A histidine sits in the middle of the site we are looking at, on a strand with a positively charged patch to one side and a hydrophobic surface to the other. It belongs to the SH2 domain of transcription elongation factor SPT6 from Cryptococcus neoformans var. neoformans serotype D, and our binder is a nanobody of 122 residues.

Here is the target: RRAGKVQRIVNHPNWHVLNSGQAEQFLASQHRGDCVIRPSSKGPDRIAVTWKVDEDVYQHIDVQEIDKPNEYSLGRILMVSGQYRYSDLDDLIINHVKATARKFDEIQMHE

And here is the starting nanobody: QVQLVETGGGLVQPGGSLRLSCTASGFSSSNADSYWVRQAPGKGLEWLSGISRKGGRTSYARSVKGRFTISRDNAKNTLYLQMNSLQPDDTAVYFCVKLAWGDDDDFNEFYWGQGTQVTVSS

Computed backbone of the complex, before any changes:
Amino acid sequence: RRAGKVQRIVNHPNWHVLNSGQAEQFLASQHRGDCVIRPSSKGPDRIAVTWKVDEDVYQHIDVQEIDKPNEYSLGRILMVSGQYRYSDLDDLIINHVKATARKFDEIQMHE
Amino acid sequence: QVQLVETGGGLVQPGGSLRLSCTASGFSSSNADSYWVRQAPGKGLEWLSGISRKGGRTSYARSVKGRFTISRDNAKNTLYLQMNSLQPDDTAVYFCVKLAWGDDDDFNEFYWGQGTQVTVSS
């Protein structure tokens, strides 16, 4: 029997307690650019974003949480690739995930 | 650290053939889904072909199916695109794109080459 485990407290419509494979299954019937924000295999100071790039193609983004108020809460700064910084989940979704997805929409829709 | 280098582009007459190569360094190509993408002058990006990291499954855009063949040599960390029956409409910059997984199988990242020019003209 497991001792109690620490679960993340993230209040966001895109938050789901799924692993990477489950996140892909969740997104399989959804649209390109749709995403899931989920727990990270790298521990409680990170989250993951899985988003549908195209049919059967998913990117799993490692997001580092900076300036955490406690071990359960989301960090006040979300950082991707040690470089790109976002102030909250909506900022991350709009300005990283959706921006990237728009480039791939050009690949599929532009002619 | 991670680098994708395309080679094999150039000028070719209509009906001709070219083989593009993409050599990866900084990660194993056996742990990456790999793609060829092109951009014709004044046009958007067009996804041409992909090959999965696991079962060797391949896919092709309708515009190139039957003429182009994607393949890989994991020992050389190299991805190939054999292009046959080339026509002027195939003129474009061709990019190697890889979605490479880390050791934990929980994260992956897109890497793009700088592209190689293919010009099909008389």

Every structure and effect we discuss comes from computation, with nothing measured. Numbering runs sequentially along each chain, without an antibody scheme.

That histidine is H60. In the starting design, the nanobody's CDR3 lies along its strand and reaches from target R38 and K42 across to target F104, while Y35 in CDR1 rests against target V57. Each candidate is made from the best design so far and compared with it.

We begin with S52K in CDR2, which is expected to enhance affinity. The serine has no lasting contact with the target. The lysine reaches D56, in a target loop, forming a salt bridge with its side chain and a hydrogen bond to its backbone. The likely explanation is that lysine supplies both the length to cross the gap and the charge to complement an acid. We carry K52 forward.

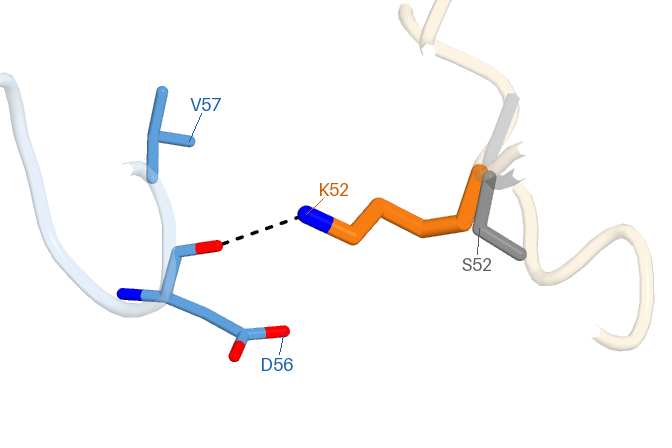
S52K beside target D56 and V57, with the old side chain in gray, the new one in orange and target residues in blue. These views use one predicted model apiece and draw its polar contacts as dashes; the text follows the consensus of the predictions, so the two can differ.

N108D, in CDR3, comes out far behind in the prediction. The asparagine hydrogen-bonds to the backbone of target Y58 and H60 and lies against Q59 and H60. Aspartate keeps the main-chain pairing with H60, and its backbone bonds to Q59, but the side-chain bonds disappear. The pose shifts, and binder D104 now touches target K42. Aspartate cannot donate hydrogen bonds as an amide does, which probably makes it a poor partner for this strand. We keep N108.

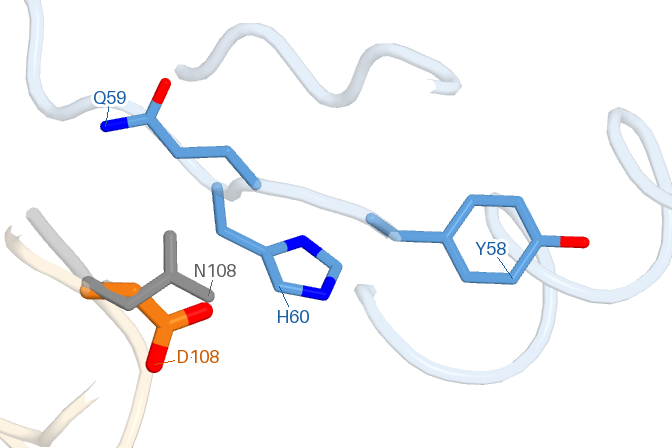
N108D with target Y58, Q59 and H60.

With F110Y, also in CDR3, predicted affinity is about the same. Either ring sits against target V53, Q59 and F104, so there seems to be room for the hydroxyl. Elsewhere, binder E46 gains contact with target Q108, while binder K52 and R57 lose their salt bridges to target D56. These changes bring no net advantage, and the edit is set aside.

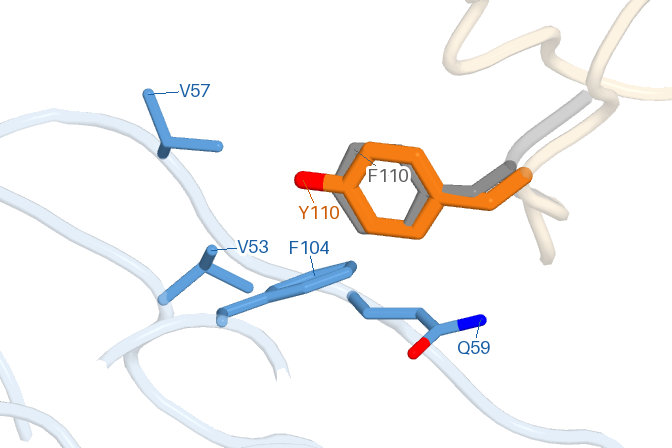
F110Y among target V53, V57, Q59 and F104.

In CDR1, Y35F comes out level in the prediction. Tyrosine only grazes target V57 in the best design so far, and phenylalanine settles against it more fully. A nonpolar ring is a reasonable neighbor for valine, but removing the hydroxyl makes no evident difference overall, so Y35 stays.

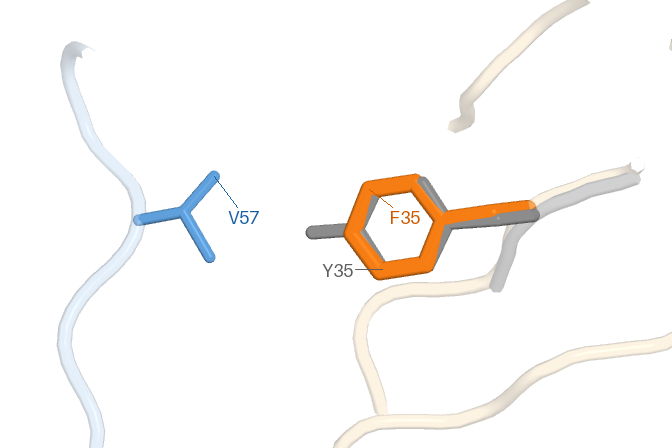
Y35F next to target V57.

The candidate carrying N108E is expected to reduce affinity sharply. Where asparagine bonds to the backbone of target Y58 and H60, glutamate brings extra length, a negative charge and no side-chain donor. That is a plausible mismatch, although the complex cannot be modelled reliably, so we have no new contacts to inspect.

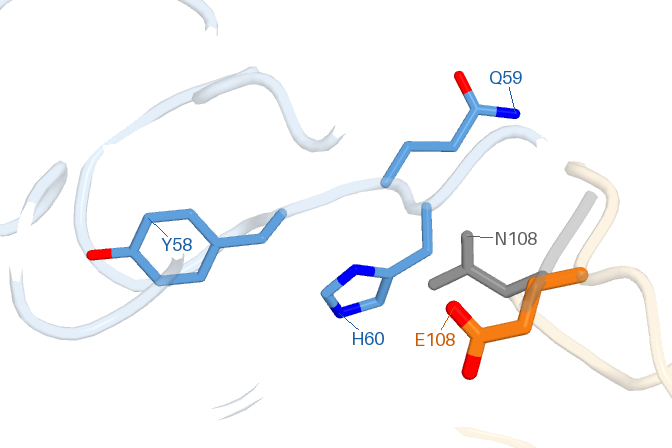
N108E shown with Y58, Q59 and H60 of the target.

F110N leaves expected affinity essentially unchanged. The ring's packing against target V53, Q59 and F104 gives way to a light touch on the latter two. Meanwhile, binder Y35 gains a hydrogen bond to the backbone of target D56, and binder W101 meets target S20. Those gains may compensate, or the ring may contribute less than its contacts suggest. We do not adopt the edit.

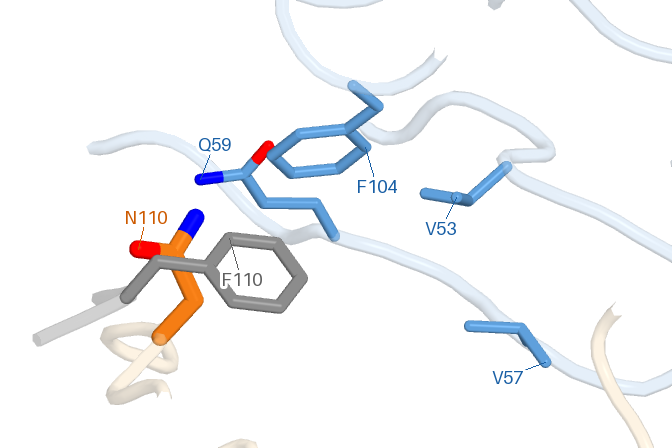
F110N and the target residues V53, V57, Q59 and F104.

N108Y falls far behind the best design so far in the prediction. It replaces the small amide on the target's Y58 to H60 strand with a bulky aromatic group, and no trustworthy pose emerges. Tyrosine can donate a hydrogen bond, but its hydroxyl presumably lies too far out to reach the backbone atoms that asparagine uses.

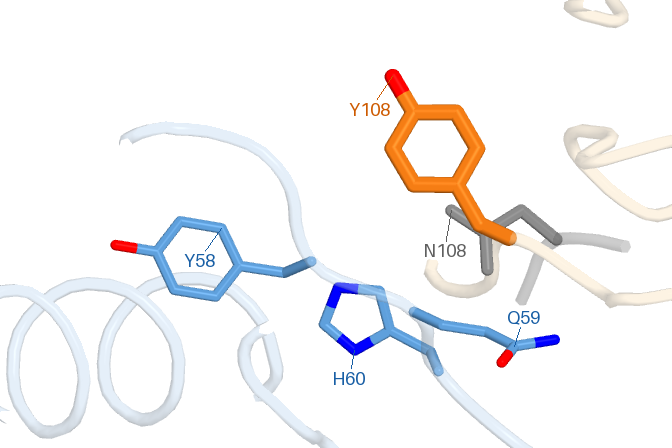
N108Y alongside target Y58, Q59 and H60.

For N108V, the prediction is a large loss of affinity. Valine is compact, so excess length cannot be the whole story at this position. Its side chain has no polar atoms with which to replace the bonds to target Y58 and H60. We can only infer that this is the cause, because the candidate's placement on the target is uncertain.

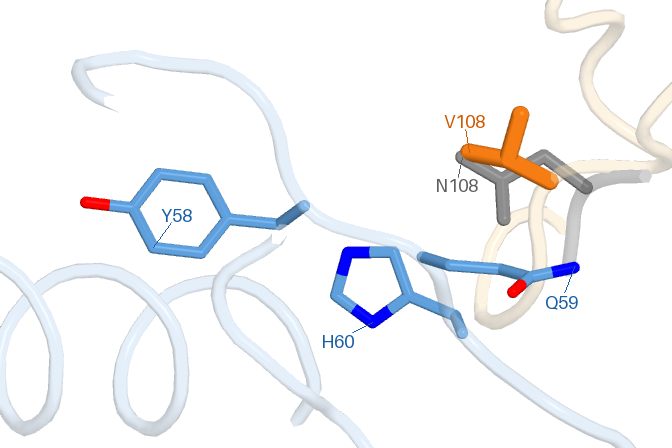
N108V laid onto the earlier design's pose, with target Y58, Q59 and H60.

N108K is expected to reduce affinity greatly. Lysine still touches target H60 and finds a salt bridge with E24, on a target helix, but the hydrogen bonds to the strand are gone, including the main-chain pairing. The nanobody shifts, and its K52 loses the salt bridge to target D56. A new charge pair apparently cannot make up for all that, and asparagine remains.

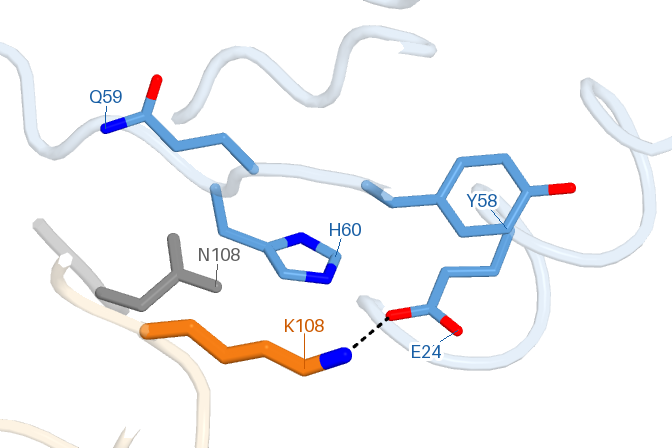
N108K with target E24, Y58, Q59 and H60.

D104Y, earlier in the binder's CDR3, comes out neither ahead nor behind in the prediction. The aspartate forms a salt bridge with target K42, whereas tyrosine finds no consistent partner. However, binder D105 takes over that bridge, and binder D106 gains contact with target S20. Neighboring acids in this loop seem able to cover for one another. The binder keeps D104.

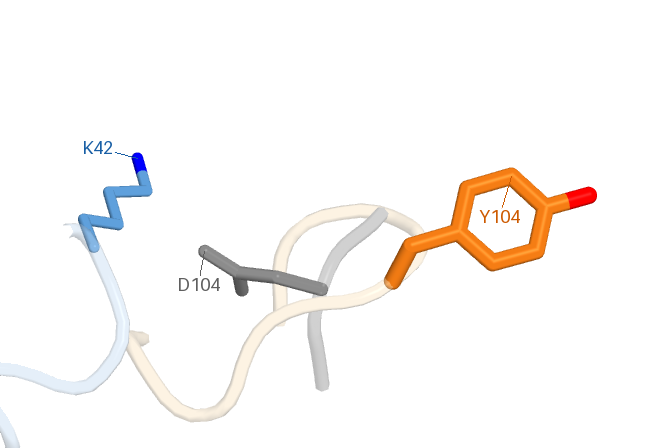
Binder edit D104Y near target K42.

With N108T, expected affinity holds about steady. Threonine preserves the main-chain pairing with target H60 and hydrogen-bonds to that residue's backbone through its hydroxyl. The bond to target Y58 is lost, while binder W101 gains contact with target S20.

Compare threonine with valine: they have nearly the same shape, yet only the one with a hydroxyl is tolerated. Together, the variants suggest that this position needs a small, uncharged side chain that can hydrogen-bond to the strand. Asparagine already fits that description, and we retain it.

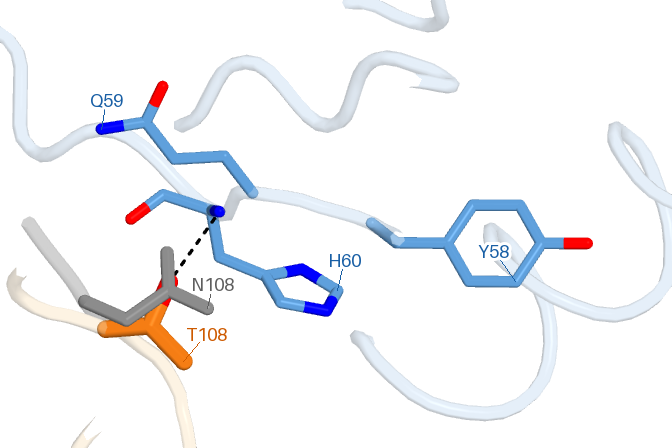
N108T beside the target strand residues Y58, Q59 and H60.

Next door in CDR3, E109H makes no appreciable difference to predicted affinity. Glutamate only brushes target Q59 and S81, and histidine brushes Q59 alone. With so little contact either way, the negative charge here probably matters little to the interface. E109 stays.

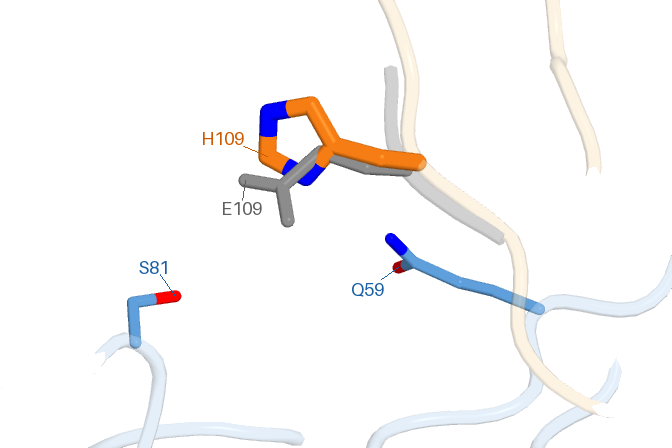
E109H with target Q59 and S81.

F110M comes out ahead in the prediction. Phenylalanine contacts target V53, Q59 and F104, while methionine rests against F104 alone, so the contacts do not explain the gain. A flexible hydrophobic chain may fit beside that helix residue more comfortably than a rigid ring or a short polar amide, but that is conjecture. M110 joins K52 in the best design so far.

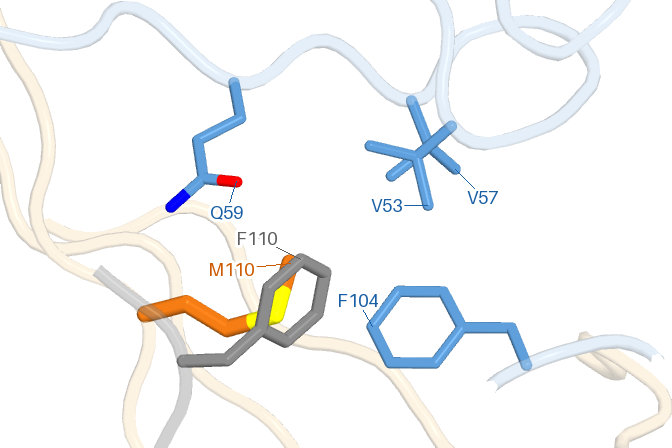
F110M shown with target V53, V57, Q59 and F104.

On that background, D106N in CDR3 is expected to reduce affinity. Aspartate forms a salt bridge with target R38 and hydrogen-bonds to both the side chain and the backbone of target S41. Asparagine keeps the main-chain bond to R38 and makes hydrogen bonds to R38, S40 and S41, but it has no charge to pair with the arginine. Since the two side chains are so close in size, the lost salt bridge is the likeliest cause. We keep D106.

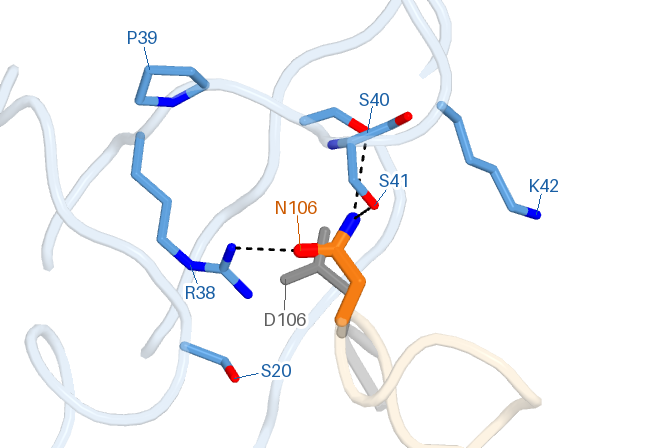
D106N among target S20, R38, P39, S40, S41 and K42.

Y35V, in CDR1, runs about even with the best design so far in the prediction. Both tyrosine and valine lie against target V57. Taken with the phenylalanine candidate, this suggests that a modest nonpolar contact is enough here, with or without a ring. The edit is not carried forward.

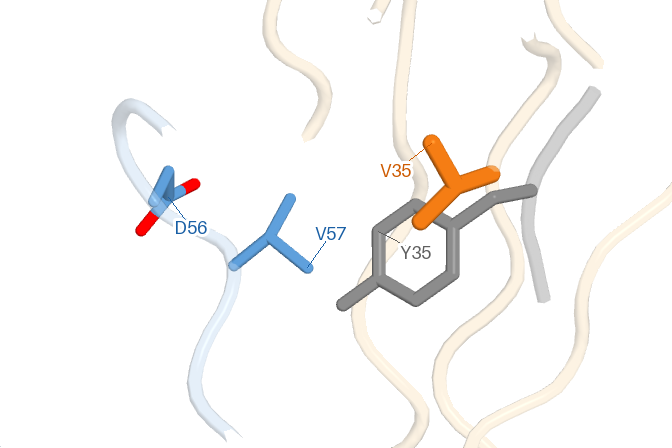
Y35V beside target D56 and V57.

The CDR3 edit F107V leaves predicted affinity much as it is. Phenylalanine spreads across target S40, K42, A48, I61 and D62, while the smaller valine touches K42, H60 and D62. Around it, binder L99 meets target Q59, binder D104 gains a salt bridge to target K42, and binder D106 bonds to target S40. These adjustments may offset the loss of the ring. F107 stays.

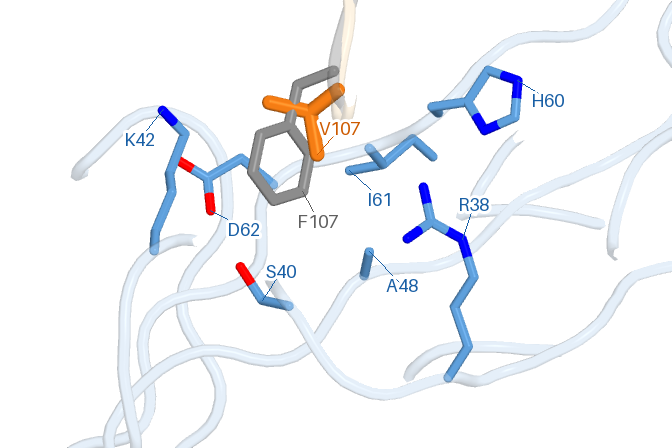
F107V with target R38, S40, K42, A48, H60, I61 and D62.

The best design overall combines S52K and F110M. It comes out far ahead of the start in the prediction, and its interface is modelled with confidence.

Here is its sequence: QVQLVETGGGLVQPGGSLRLSCTASGFSSSNADSYWVRQAPGKGLEWLSGIKRKGGRTSYARSVKGRFTISRDNAKNTLYLQMNSLQPDDTAVYFCVKLAWGDDDDFNEMYWGQGTQVTVSS

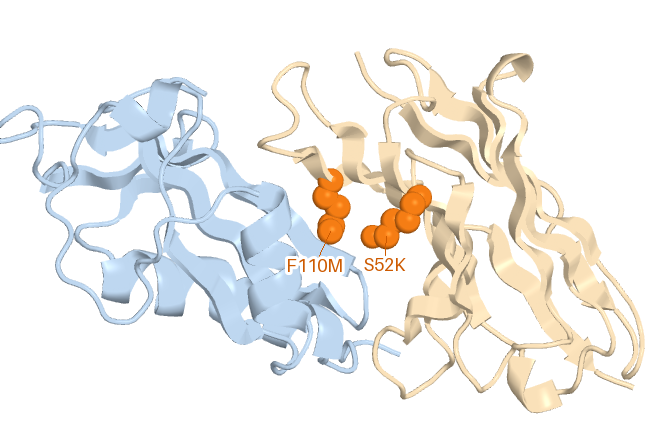
The whole final complex, with the target in pale blue, the binder in pale orange and the side chains that differ from the start as orange spheres.

So what does this target want from a binder? The predictions favor a CDR3 that pairs with the target backbone at H60, with a small, neutral hydrogen-bonding side chain, asparagine or threonine, at binder position 108. They also favor complementary charges on either side: aspartate at binder 106 for target R38, and lysine at binder 52, alongside binder R57, for target D56.

At target F104, methionine is the preferred residue among those tried at binder 110. The nanobody's framework residues L45, W47 and W112 also cover that surface in the model, although no edit tests them. Binder positions 35, 104, 107 and 109 accept the replacements tried without a predicted gain.

To preserve predicted affinity, avoid neutralizing the acid at binder 106, and above all avoid a charged, bulky or purely nonpolar side chain at binder 108.